# A nanobody against a bacterial CN hydrolase domain

How do you hold on to a surface that mixes oily side chains, charged groups and exposed backbone? The oily parts gain from being covered, while any polar group that loses its water needs a new partner. That is the problem posed by our target, a bacterial CN hydrolase domain-containing protein.

The target sequence: MKTIKVGAAILNQTPLDWDGNRARIEKVLVEARTQGVSVLCLPEMCICGYGCEDAFLSPGLQETSLAVLAELLPQTRGMVATFGLPILFRNALFNTVCVVVDSQIERFVAKRFLAGDGLHY

Our starting nanobody: EVQLLESGGGEVQPGGSLRLSCAASGFTFSDSIMHWYRQAPGKQREWVSTILTDGQIFYAESVKGRFTISRDNAKNTLYLQMSSLRAEDTAVYYCARQDLTYSDDLVWGQGTLVTVKP

The two are predicted to dock like this:
């Protein structure tokens, strides 16, 4: 059975600091590759920075998050990485994880918590 | 039942163009994330492009600038316009549907074969 090394990153992301957040993610991708990590899990909302609730309705938030994701895709060559980002779906922002395999989008996975989901059943 | 039917594949010379269609039924098409994938013989399935419900679009680096994804919500049809085709674009092309509300699983079509002659 082949052994697979899994890594999880803790990042000190700053809300809406697109260049800084991207740079910190890039450093972790390089370090994970150097250590032979096959699957790297990045934090929830790592692309835009956690705590962006006031900006969730901004027209540019998803667009910029997707642009940063696109820049990061090629840097996942040879590994699986998961990226946290908001995705607009049915006029609501979903807290998602984009699963990327070898620079290719595999799928988006919703965490099933919408912005403002304080609903209790 | 969710159904996806690809068409428009065929043989083409290098540098040529093709337009693929994916006819959808059994779900609210306008509410779905739609993807194109392809699979060359003996290789793993490869992501090509994604179009979100609001029209935002992603492309694999290998096809950027040559392929255009689009959707026509009135006709429940997803399209892939392919140009400047190369031998390495030879594959079976699949459309796929994702609905974040009900399932994270992709629903796949049967595929349409594109052959670019060497």
């Amino acid at each position: 059975m082949k052994t697979i090394k899994v890594g999880a990153a803790i990042l000190n992301q700053t809300p809406l600091d697109w260049d800084g957040n991207r740079a910190r993610i890039e450093k972790v991708l390089v370090e994970a590759r150097t250590q032979g990590v096959s699957v790297l899990c990045l934090p929830e909302m790592c692309i835009c920075g956690y705590g962006c609730e006031d900006a969730f309705l901004s027209p540019g938030l998803q667009e910029t998050s997707l642009a940063v994701l696109a820049e990061l895709l090629p840097q996942t060559r040879g590994m699986v990485a998961t990226f946290g980002l908001p995705i607009l779906f049915r006029n609501a922002l979903f807290n998602t994880v984009c699963v990327v395999v070898d620079s290719q989008i595999e799928r988006f996975v919703a965490k099933r918590f919408l912005a403002g989901d304080g609903l209790h059943y | 039942e969710v159904q996806l039917l690809e068409s428009g594949g065929g043989e083409v010379q290098p540098g040529g163009s093709l337009r693929l269609s994916c006819a959808a039924s059994g779900f609210t098409f306008s509410d779905s994330i739609m993807h194109w994938y392809r699979q060359a013989p003996g290789k793993q399935r490869e992501w090509v492009s994604t179009i979100l419900t609001d029209g935002q679009i992603f492309y694999a680096e290998s096809v950027k600038g040559r392929f255009t994804i689009s959707r026509d919500n009135a006709k429940n049809t997803l399209y892939l316009q392919m140009s400047s085709l190369r031998a390495e674009d030879t594959a079976v092309y699949y459309c796929a549907r994702q609905d974040l509300t009900y399932s994270d699983d992709l629903v796949w079509g049967q595929g349409t074969l594109v052959t670019v002659k060497p």

Every structure and binding change here is computed from a model of the interface, and none is measured. Numbering runs sequentially along each chain, without an antibody scheme. Each mutant is built on the best design so far, which I call the template, and is compared with it.

## The loops around the target's Phe89 and Arg90

Introducing the swap Asp31 to Gln into the binder keeps its predicted affinity about level. In CDR1, the aspartate forms a salt bridge with the target's Arg90. Glutamine stays against that arginine and makes a backbone hydrogen bond instead, so the salt bridge appears replaceable. We keep the starting template.

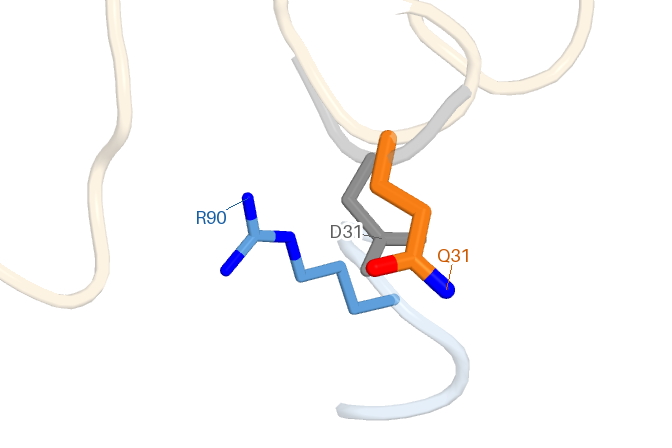
Asp31 to Gln beside the target's Arg90, with the old side chain in gray, the new one in orange and target residues in blue. In every panel, a dashed line is a polar contact in that particular model; the text follows the consensus of the predictions, so the two can differ.

In terms of predicted binding, Asp99 to Met with Asp104 to Met is a step backward. In CDR3, Asp99 lies against the target's Phe89 and pairs with Arg90, while Asp104 only grazes the strand around Arg107. The mutant cannot be placed reliably on the target. Removing acids near arginines is a plausible cost, but we cannot divide the blame.

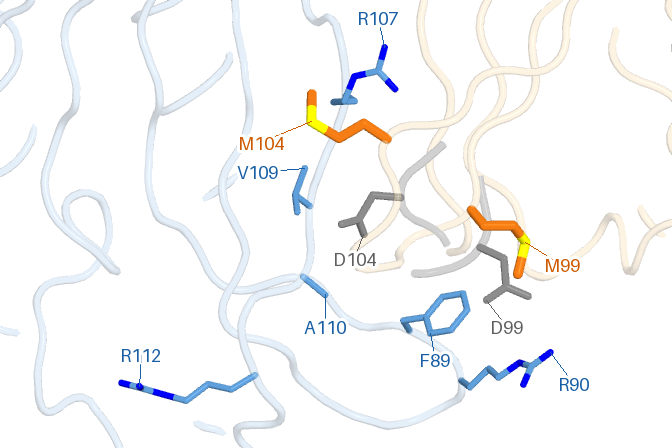
Asp99 to Met and Asp104 to Met, with the target's Phe89, Arg90, Arg107 and Val109.

Following Leu100 to Ile and Thr101 to Asp, the binder is expected to hold the target less tightly. Leu100 sits among the target's Ile87, Phe89, Phe108 and Ala110, and Thr101 touches Phe89 and hydrogen-bonds to Arg90. The mutant has no trustworthy bound structure, so either the altered branching or the new charge could be responsible.

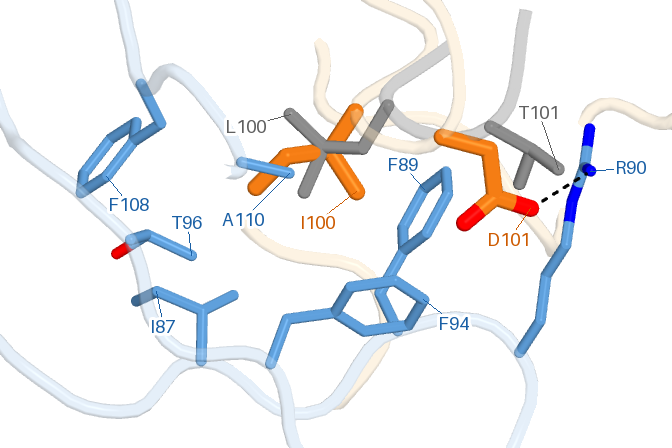
Leu100 to Ile and Thr101 to Asp, with the target's Ile87, Phe89, Arg90 and Phe108.

## The helix and the neighboring strands

Leu52 to Gln may render the binder less potent at binding, the model predicts. This CDR2 leucine rests on Leu66 in a target helix, and with glutamine the binding geometry becomes uncertain. My inference is that an amide, which wants hydrogen bonds, is a poor partner for that hydrocarbon surface.

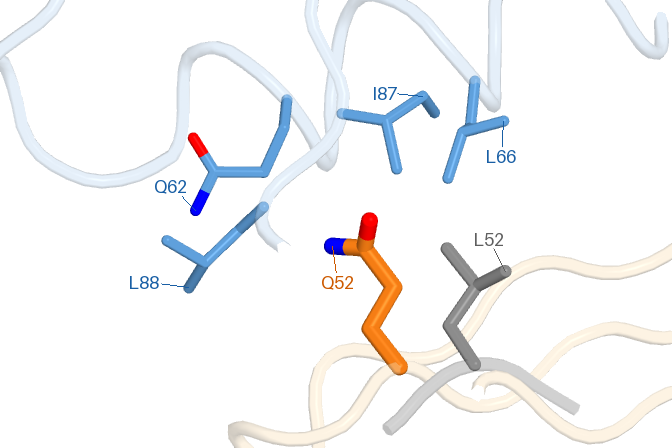
Leu52 to Gln, with the target's Gln62, Leu66, Ile87 and Leu88.

Introducing Leu100 to Phe and Leu106 to Ile leaves the computed affinity about the same. Phe100 gives up the target's Ile87 and reaches Phe94 and Thr96, while the binder's Thr101 loses its hydrogen bond to Arg90. Binder position 106 stays peripheral. It looks like an even exchange, and the template stands.

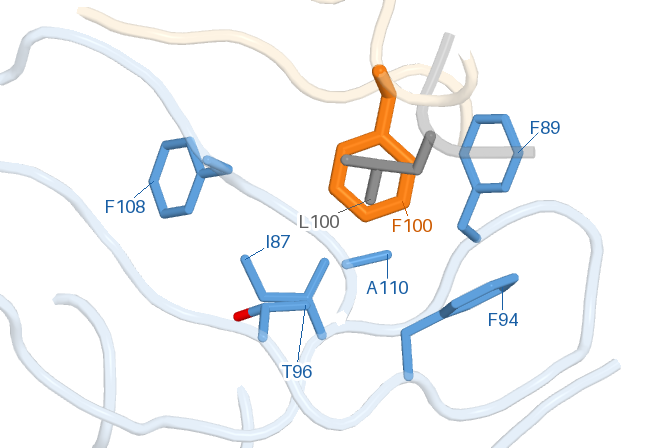
Leu100 to Phe, among the target's Ile87, Phe89, Phe94, Thr96 and Phe108.

For modelled binding, Leu100 to Ile alone is neither a gain nor a loss. Isoleucine keeps the target's Phe89, Phe108 and Ala110 but lets go of Ile87, and the hydrogen bond from the binder's Thr101 again disappears. Now think back to the double mutant containing this swap: its setback points to Asp101, at least alongside Ile100.

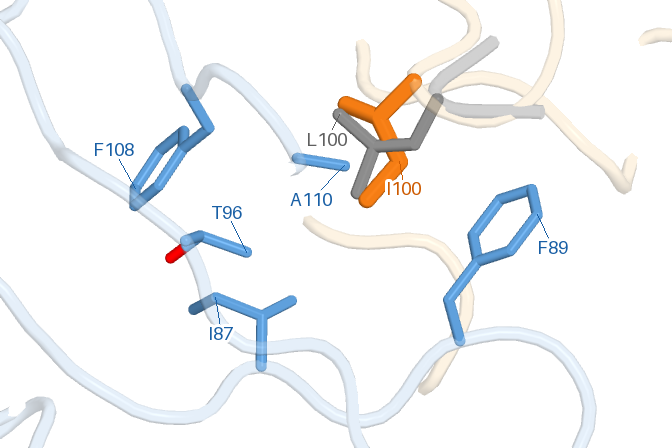
Leu100 to Ile, among the target's Ile87, Phe89, Phe108 and Ala110.

Following Phe58 to Trp, the nanobody is predicted to bind less tightly. Phe58, in CDR2, meets the target's Leu66 and Ala70 on the helix and Ile105 on a strand. Tryptophan yields no dependable complex. Both residues are aromatic, so I suspect the larger ring is too bulky where helix and strand meet.

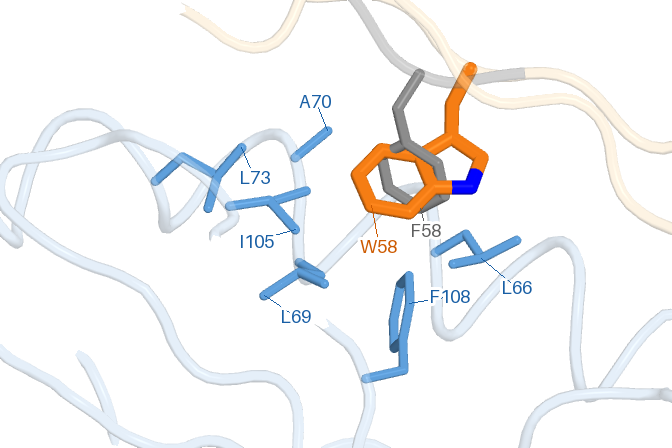
Phe58 to Trp, with the target's Leu66, Leu69, Ala70 and Ile105.

Thr53 to Phe may make the binder far more potent, by the model's prediction. Threonine touches only the target's Phe89, whereas the new ring spans Ile87 and Phe89. CDR1 joins in, bringing the binder's Asp31 against Phe89 and its Ile33 against Phe108. In CDR3, Leu100 loses Phe89 and Thr101 loses its bond to Arg90. Better coverage of the oily strand surface probably outweighs those losses. This mutant becomes the template.

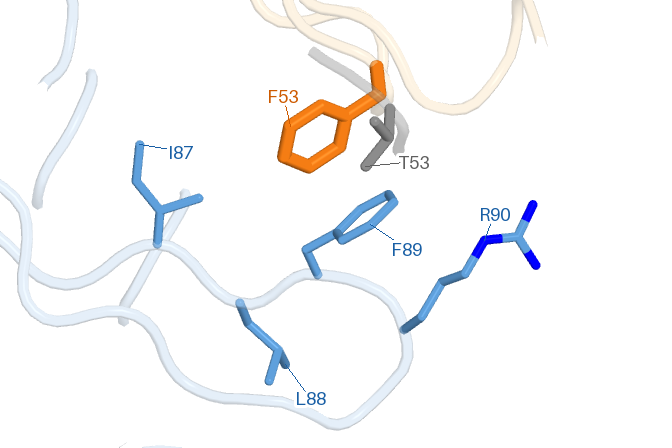
Thr53 to Phe, with the target's Ile87, Leu88, Phe89 and Arg90.

Introducing Phe53 to Asp together with Phe58 to Ile roughly preserves the predicted affinity. Asp53 loses the target's Ile87 but keeps Phe89 and hydrogen-bonds to the backbone of Arg90. Ile58 retains Leu66 and Ala70 while releasing Leu69 and Ile105. The hydrogen bond may stand in for the ring, or one swap may offset the other. Neither is carried forward from this mutant.

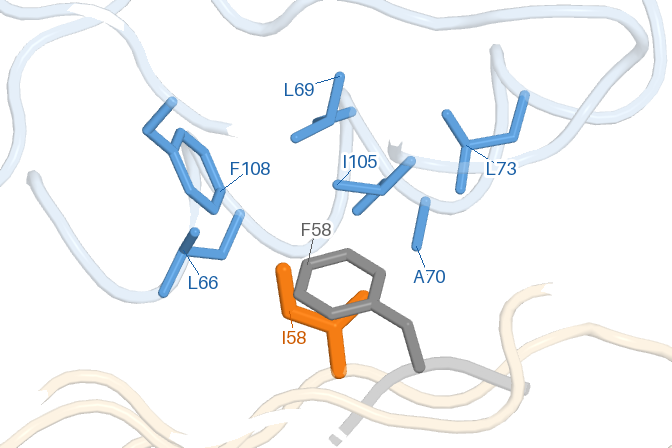
Phe58 to Ile, with the target's Leu66, Leu69, Ala70, Ile105 and Phe108.

Leu52 to Phe may leave the binder less potent than the template, according to the calculation. The ring keeps leucine's contacts with the target's Leu66 and Phe108 and adds Ile87, but the binder's Ile33 comes away from Phe108. Perhaps the ring disturbs its neighbors in this setting. An added contact need not be a net gain, and Leu52 stays.

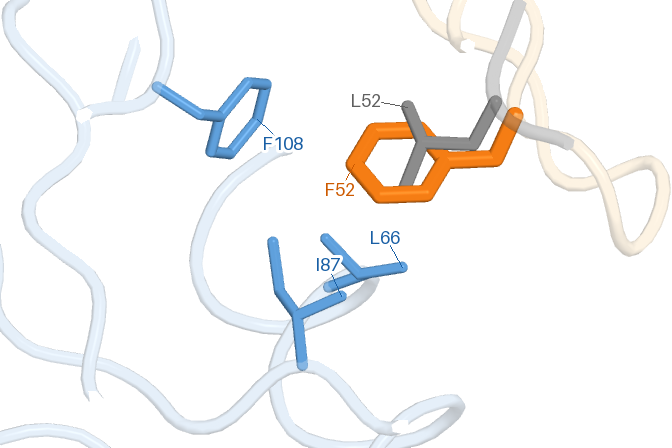
Leu52 to Phe, with the target's Leu66, Ile87 and Phe108.

## CDR1, CDR3 and the strand surface

Introducing Ser32 to Tyr keeps the modelled affinity about where it is. Neither side chain makes lasting contact with the target from this CDR1 position. Elsewhere, the binder's Gln98 picks up the target's Arg107 and its Phe53 loses Ile87, among other shifts with no evident net effect. The template is unchanged.

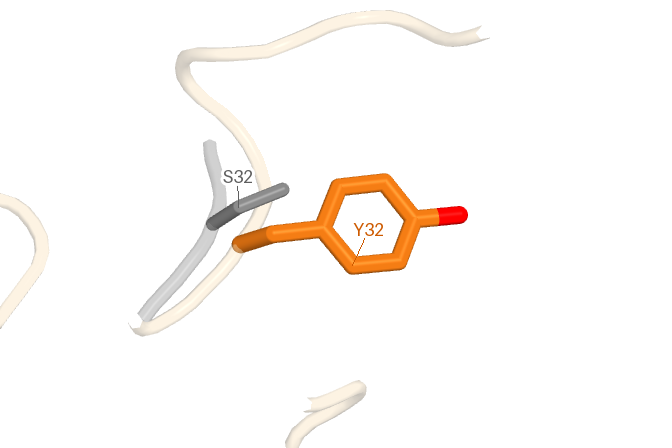
Ser32 to Tyr, with no target residue near enough to be drawn.

In terms of expected binding, Leu100 to Trp is a draw. In this template the leucine touches the target's Ile87 and Phe108, and tryptophan extends to Phe89, Phe94, Thr96 and Ala110 too. However, the binder's Gln98 stops leaning on Phe108, and its Asp105 loses a salt bridge to Arg107. There seems to be room for a large ring but no net reward, so we keep leucine.

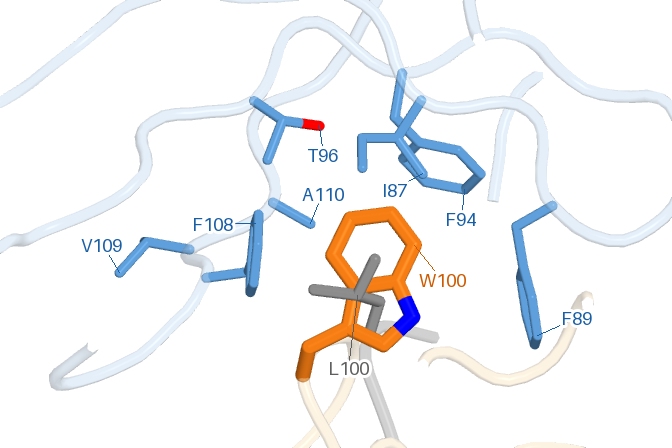
Leu100 to Trp, among the target's Ile87, Phe89, Phe94, Thr96, Phe108 and Ala110.

Following Thr101 to Glu, the binder is predicted to bind about as tightly as the template. Threonine now only skims the target's Phe89 and Phe94, while glutamate lies against both and makes a backbone hydrogen bond with Arg112. So an acid can be tolerated here, and the earlier trouble with aspartate may reflect its shorter reach or its different surroundings. Thr101 remains.

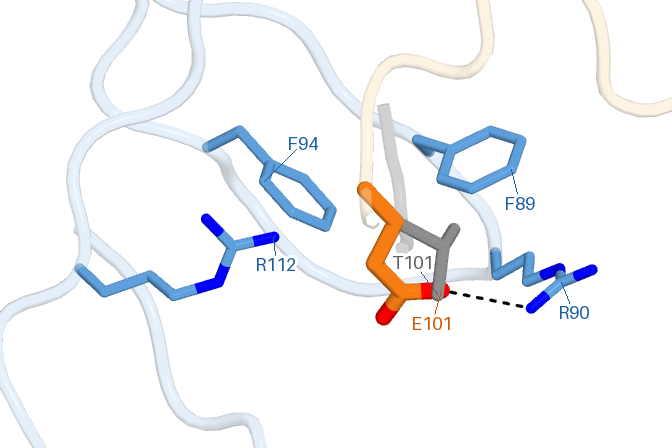
Thr101 to Glu, with the target's Phe89, Arg90, Phe94 and Arg112.

## Across the helix face and its borders

Leu52 to Met with Asp105 to Trp may leave the binder equally potent, as modelled. Met52 keeps the target's Phe108 but loses Leu66. Trp105 gives up the salt bridge and hardly meets Arg107, while the binder's Leu100 gains Phe94. This salt bridge also appears dispensable, though we adopt neither swap.

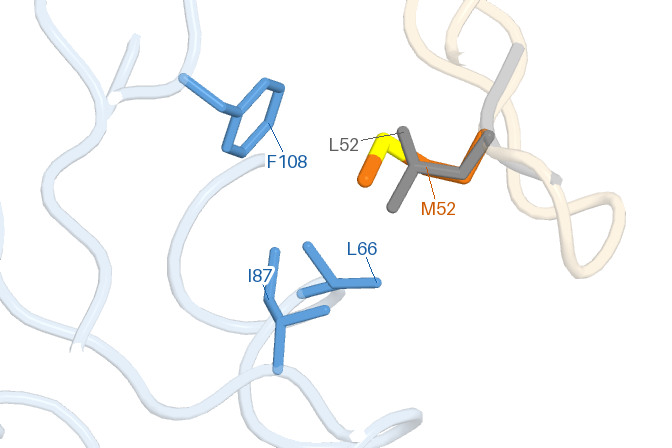
Leu52 to Met, with the target's Leu66, Ile87 and Phe108.

Introducing Ser32 to Tyr and Phe58 to Ile together raises the predicted affinity. Tyr32 still has no steady partner. Ile58 holds the target's Leu69, Ala70 and Ile105 but releases Leu66. Around it, the binder's Leu52 trades Phe108 for Ile87, its Gln98 gains Arg107 and its Leu100 gains Phe94, while its Asp105 loses the salt bridge.

Since Tyr32 alone makes little difference, the gain points to Ile58, at least in the company of Tyr32. A smaller side chain may let the surfaces settle together better. Both swaps enter the template.

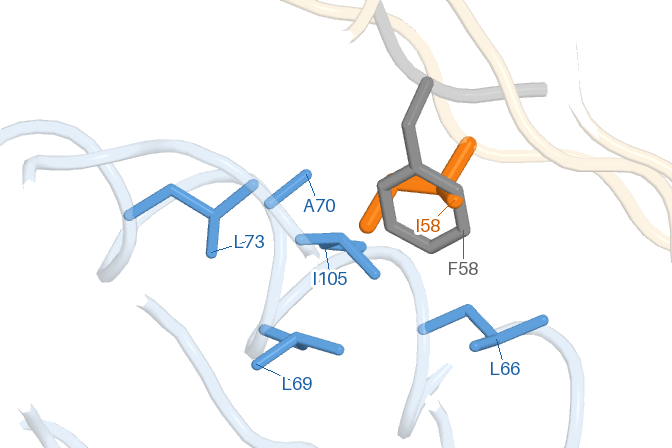
Phe58 to Ile, with the target's Leu66, Leu69, Ala70, Leu73 and Ile105.

In terms of computed binding, Gln56 to Ser with Ile57 to Leu is an improvement. Gln56 lies against the target's Gln62 and Leu66, and serine largely withdraws from both. Binder position 57 only brushes Leu66, before and after. The contacts do not explain this gain, and neither swap can claim it alone. We carry both forward.

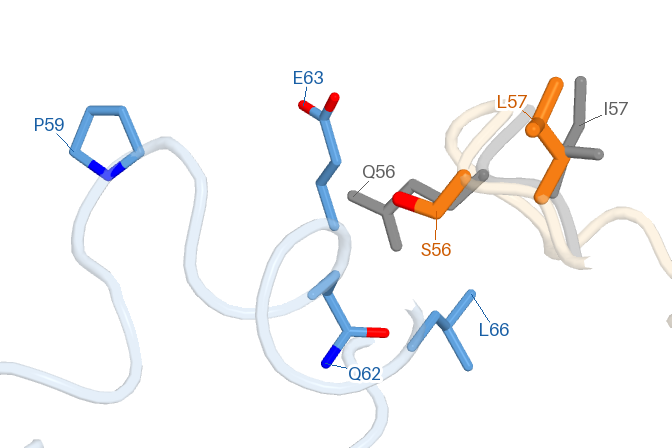
Gln56 to Ser and Ile57 to Leu, with the target's Pro59, Gln62, Glu63 and Leu66.

Following Thr50 to Trp and Leu100 to Met, the binder is expected to bind far less tightly. Thr50 sits just at the edge of contact with the target's Ile105 and Phe108, while Leu100 covers Ile87, Phe94, Thr96, Phe108 and Ala110. No convincing bound arrangement emerges for the mutant. Because position 100 accepts other hydrophobic residues, I suspect crowding by Trp50, but neither swap is tested alone. Both are dropped.

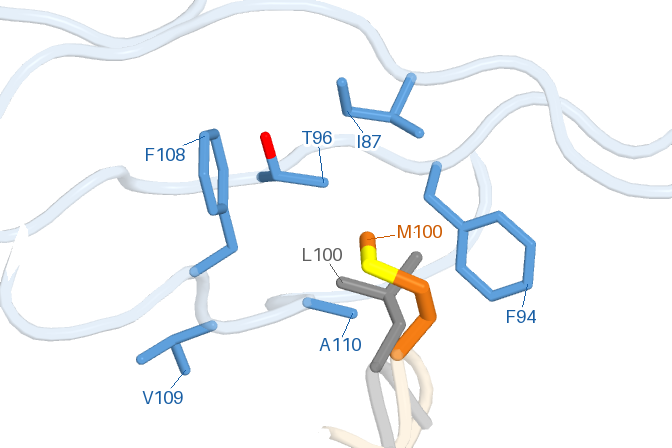
Leu100 to Met, among the target's Ile87, Phe94, Thr96, Phe108 and Ala110.

Leu52 to Phe, on the current template, may leave predicted binding potency about equal. The ring keeps the target's Leu66 and Ile87 and adds Phe108. The binder's Ile33 loses Phe108 and its Phe53 loses Ile87, while its Ser56 gains a hydrogen bond to Gln62. The cost we saw earlier apparently depends on the neighbors. With nothing gained, we keep leucine.

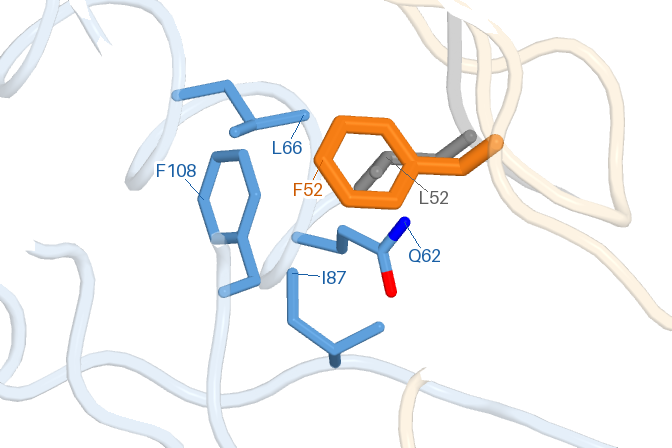
Leu52 to Phe, with the target's Gln62, Leu66, Ile87 and Phe108.

Introducing Asp54 to Asn and Leu57 to Tyr keeps the expected affinity much the same. Asp54 scarcely reaches the target's Gln62, whereas Asn54 hydrogen-bonds to it, as does the binder's Ser56. Tyr57 stays at the fringe of Leu66. Such bonds may simply replace bonds to water, and the template holds.

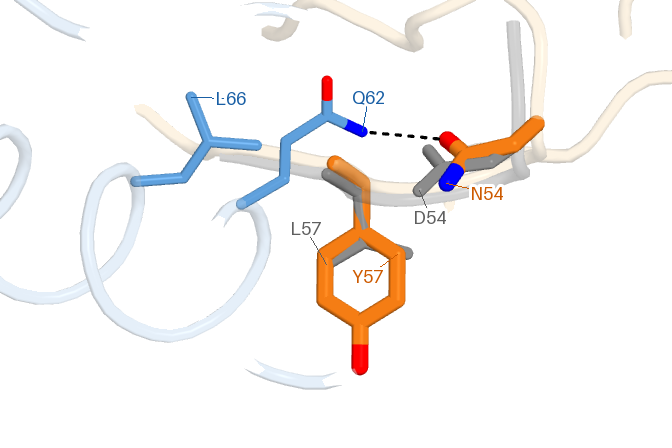
Asp54 to Asn and Leu57 to Tyr, with the target's Gln62 and Leu66.

## The interface as a whole

The best design carries Ser32 to Tyr, Thr53 to Phe, Gln56 to Ser, Ile57 to Leu and Phe58 to Ile. It is predicted to bind far better than the start, and its interface is modelled with confidence.

Its sequence: EVQLLESGGGEVQPGGSLRLSCAASGFTFSDYIMHWYRQAPGKQREWVSTILFDGSLIYAESVKGRFTISRDNAKNTLYLQMSSLRAEDTAVYYCARQDLTYSDDLVWGQGTLVTVKP

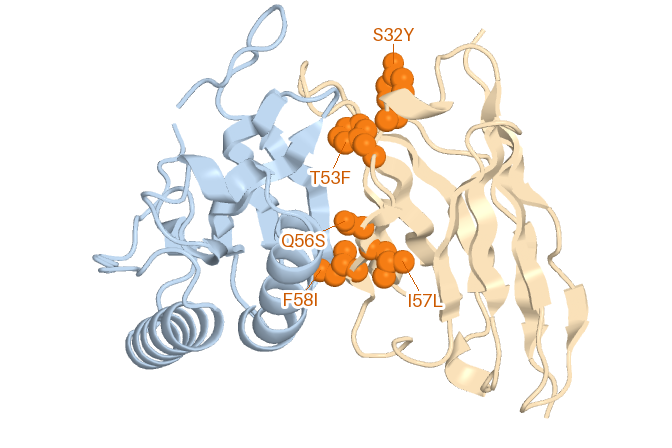
The whole final complex, with the target in pale blue, the binder in pale orange and side chains that differ from the start as orange spheres.

So what does this target want? The predictions favor a well-fitted hydrophobic cover over its strands and helix. Phenylalanine at binder position 53, across the target's Ile87 and Phe89, gives the clearest gain, although Asp53 paired with Ile58 matches it. Position 52 favors a nonpolar residue, with leucine unbeaten, and position 58 favors a compact one such as isoleucine. Position 100 accepts hydrophobic side chains of several sizes, and leucine is enough. Ser56 and Leu57 are favored as a pair.

Around that core, the binder's Ile33 covers the target's Phe108, and its Trp47 lies against Leu73, Gln104 and Ile105. Hydrogen bonds involving backbone link the binder's Tyr37, Trp47, Gln98 and Asp104 to the target's Ile105, Gln104, Phe108 and Arg107, respectively. Salt bridges from binder positions 31 and 105 look negotiable.

The predictions argue against glutamine at binder position 52 and tryptophan at 58. They also disfavor methionines replacing both Asp99 and Asp104, Asp101 beside Ile100, and especially Trp50 with Met100. What they favor is covering the oily surface with side chains sized to the space available.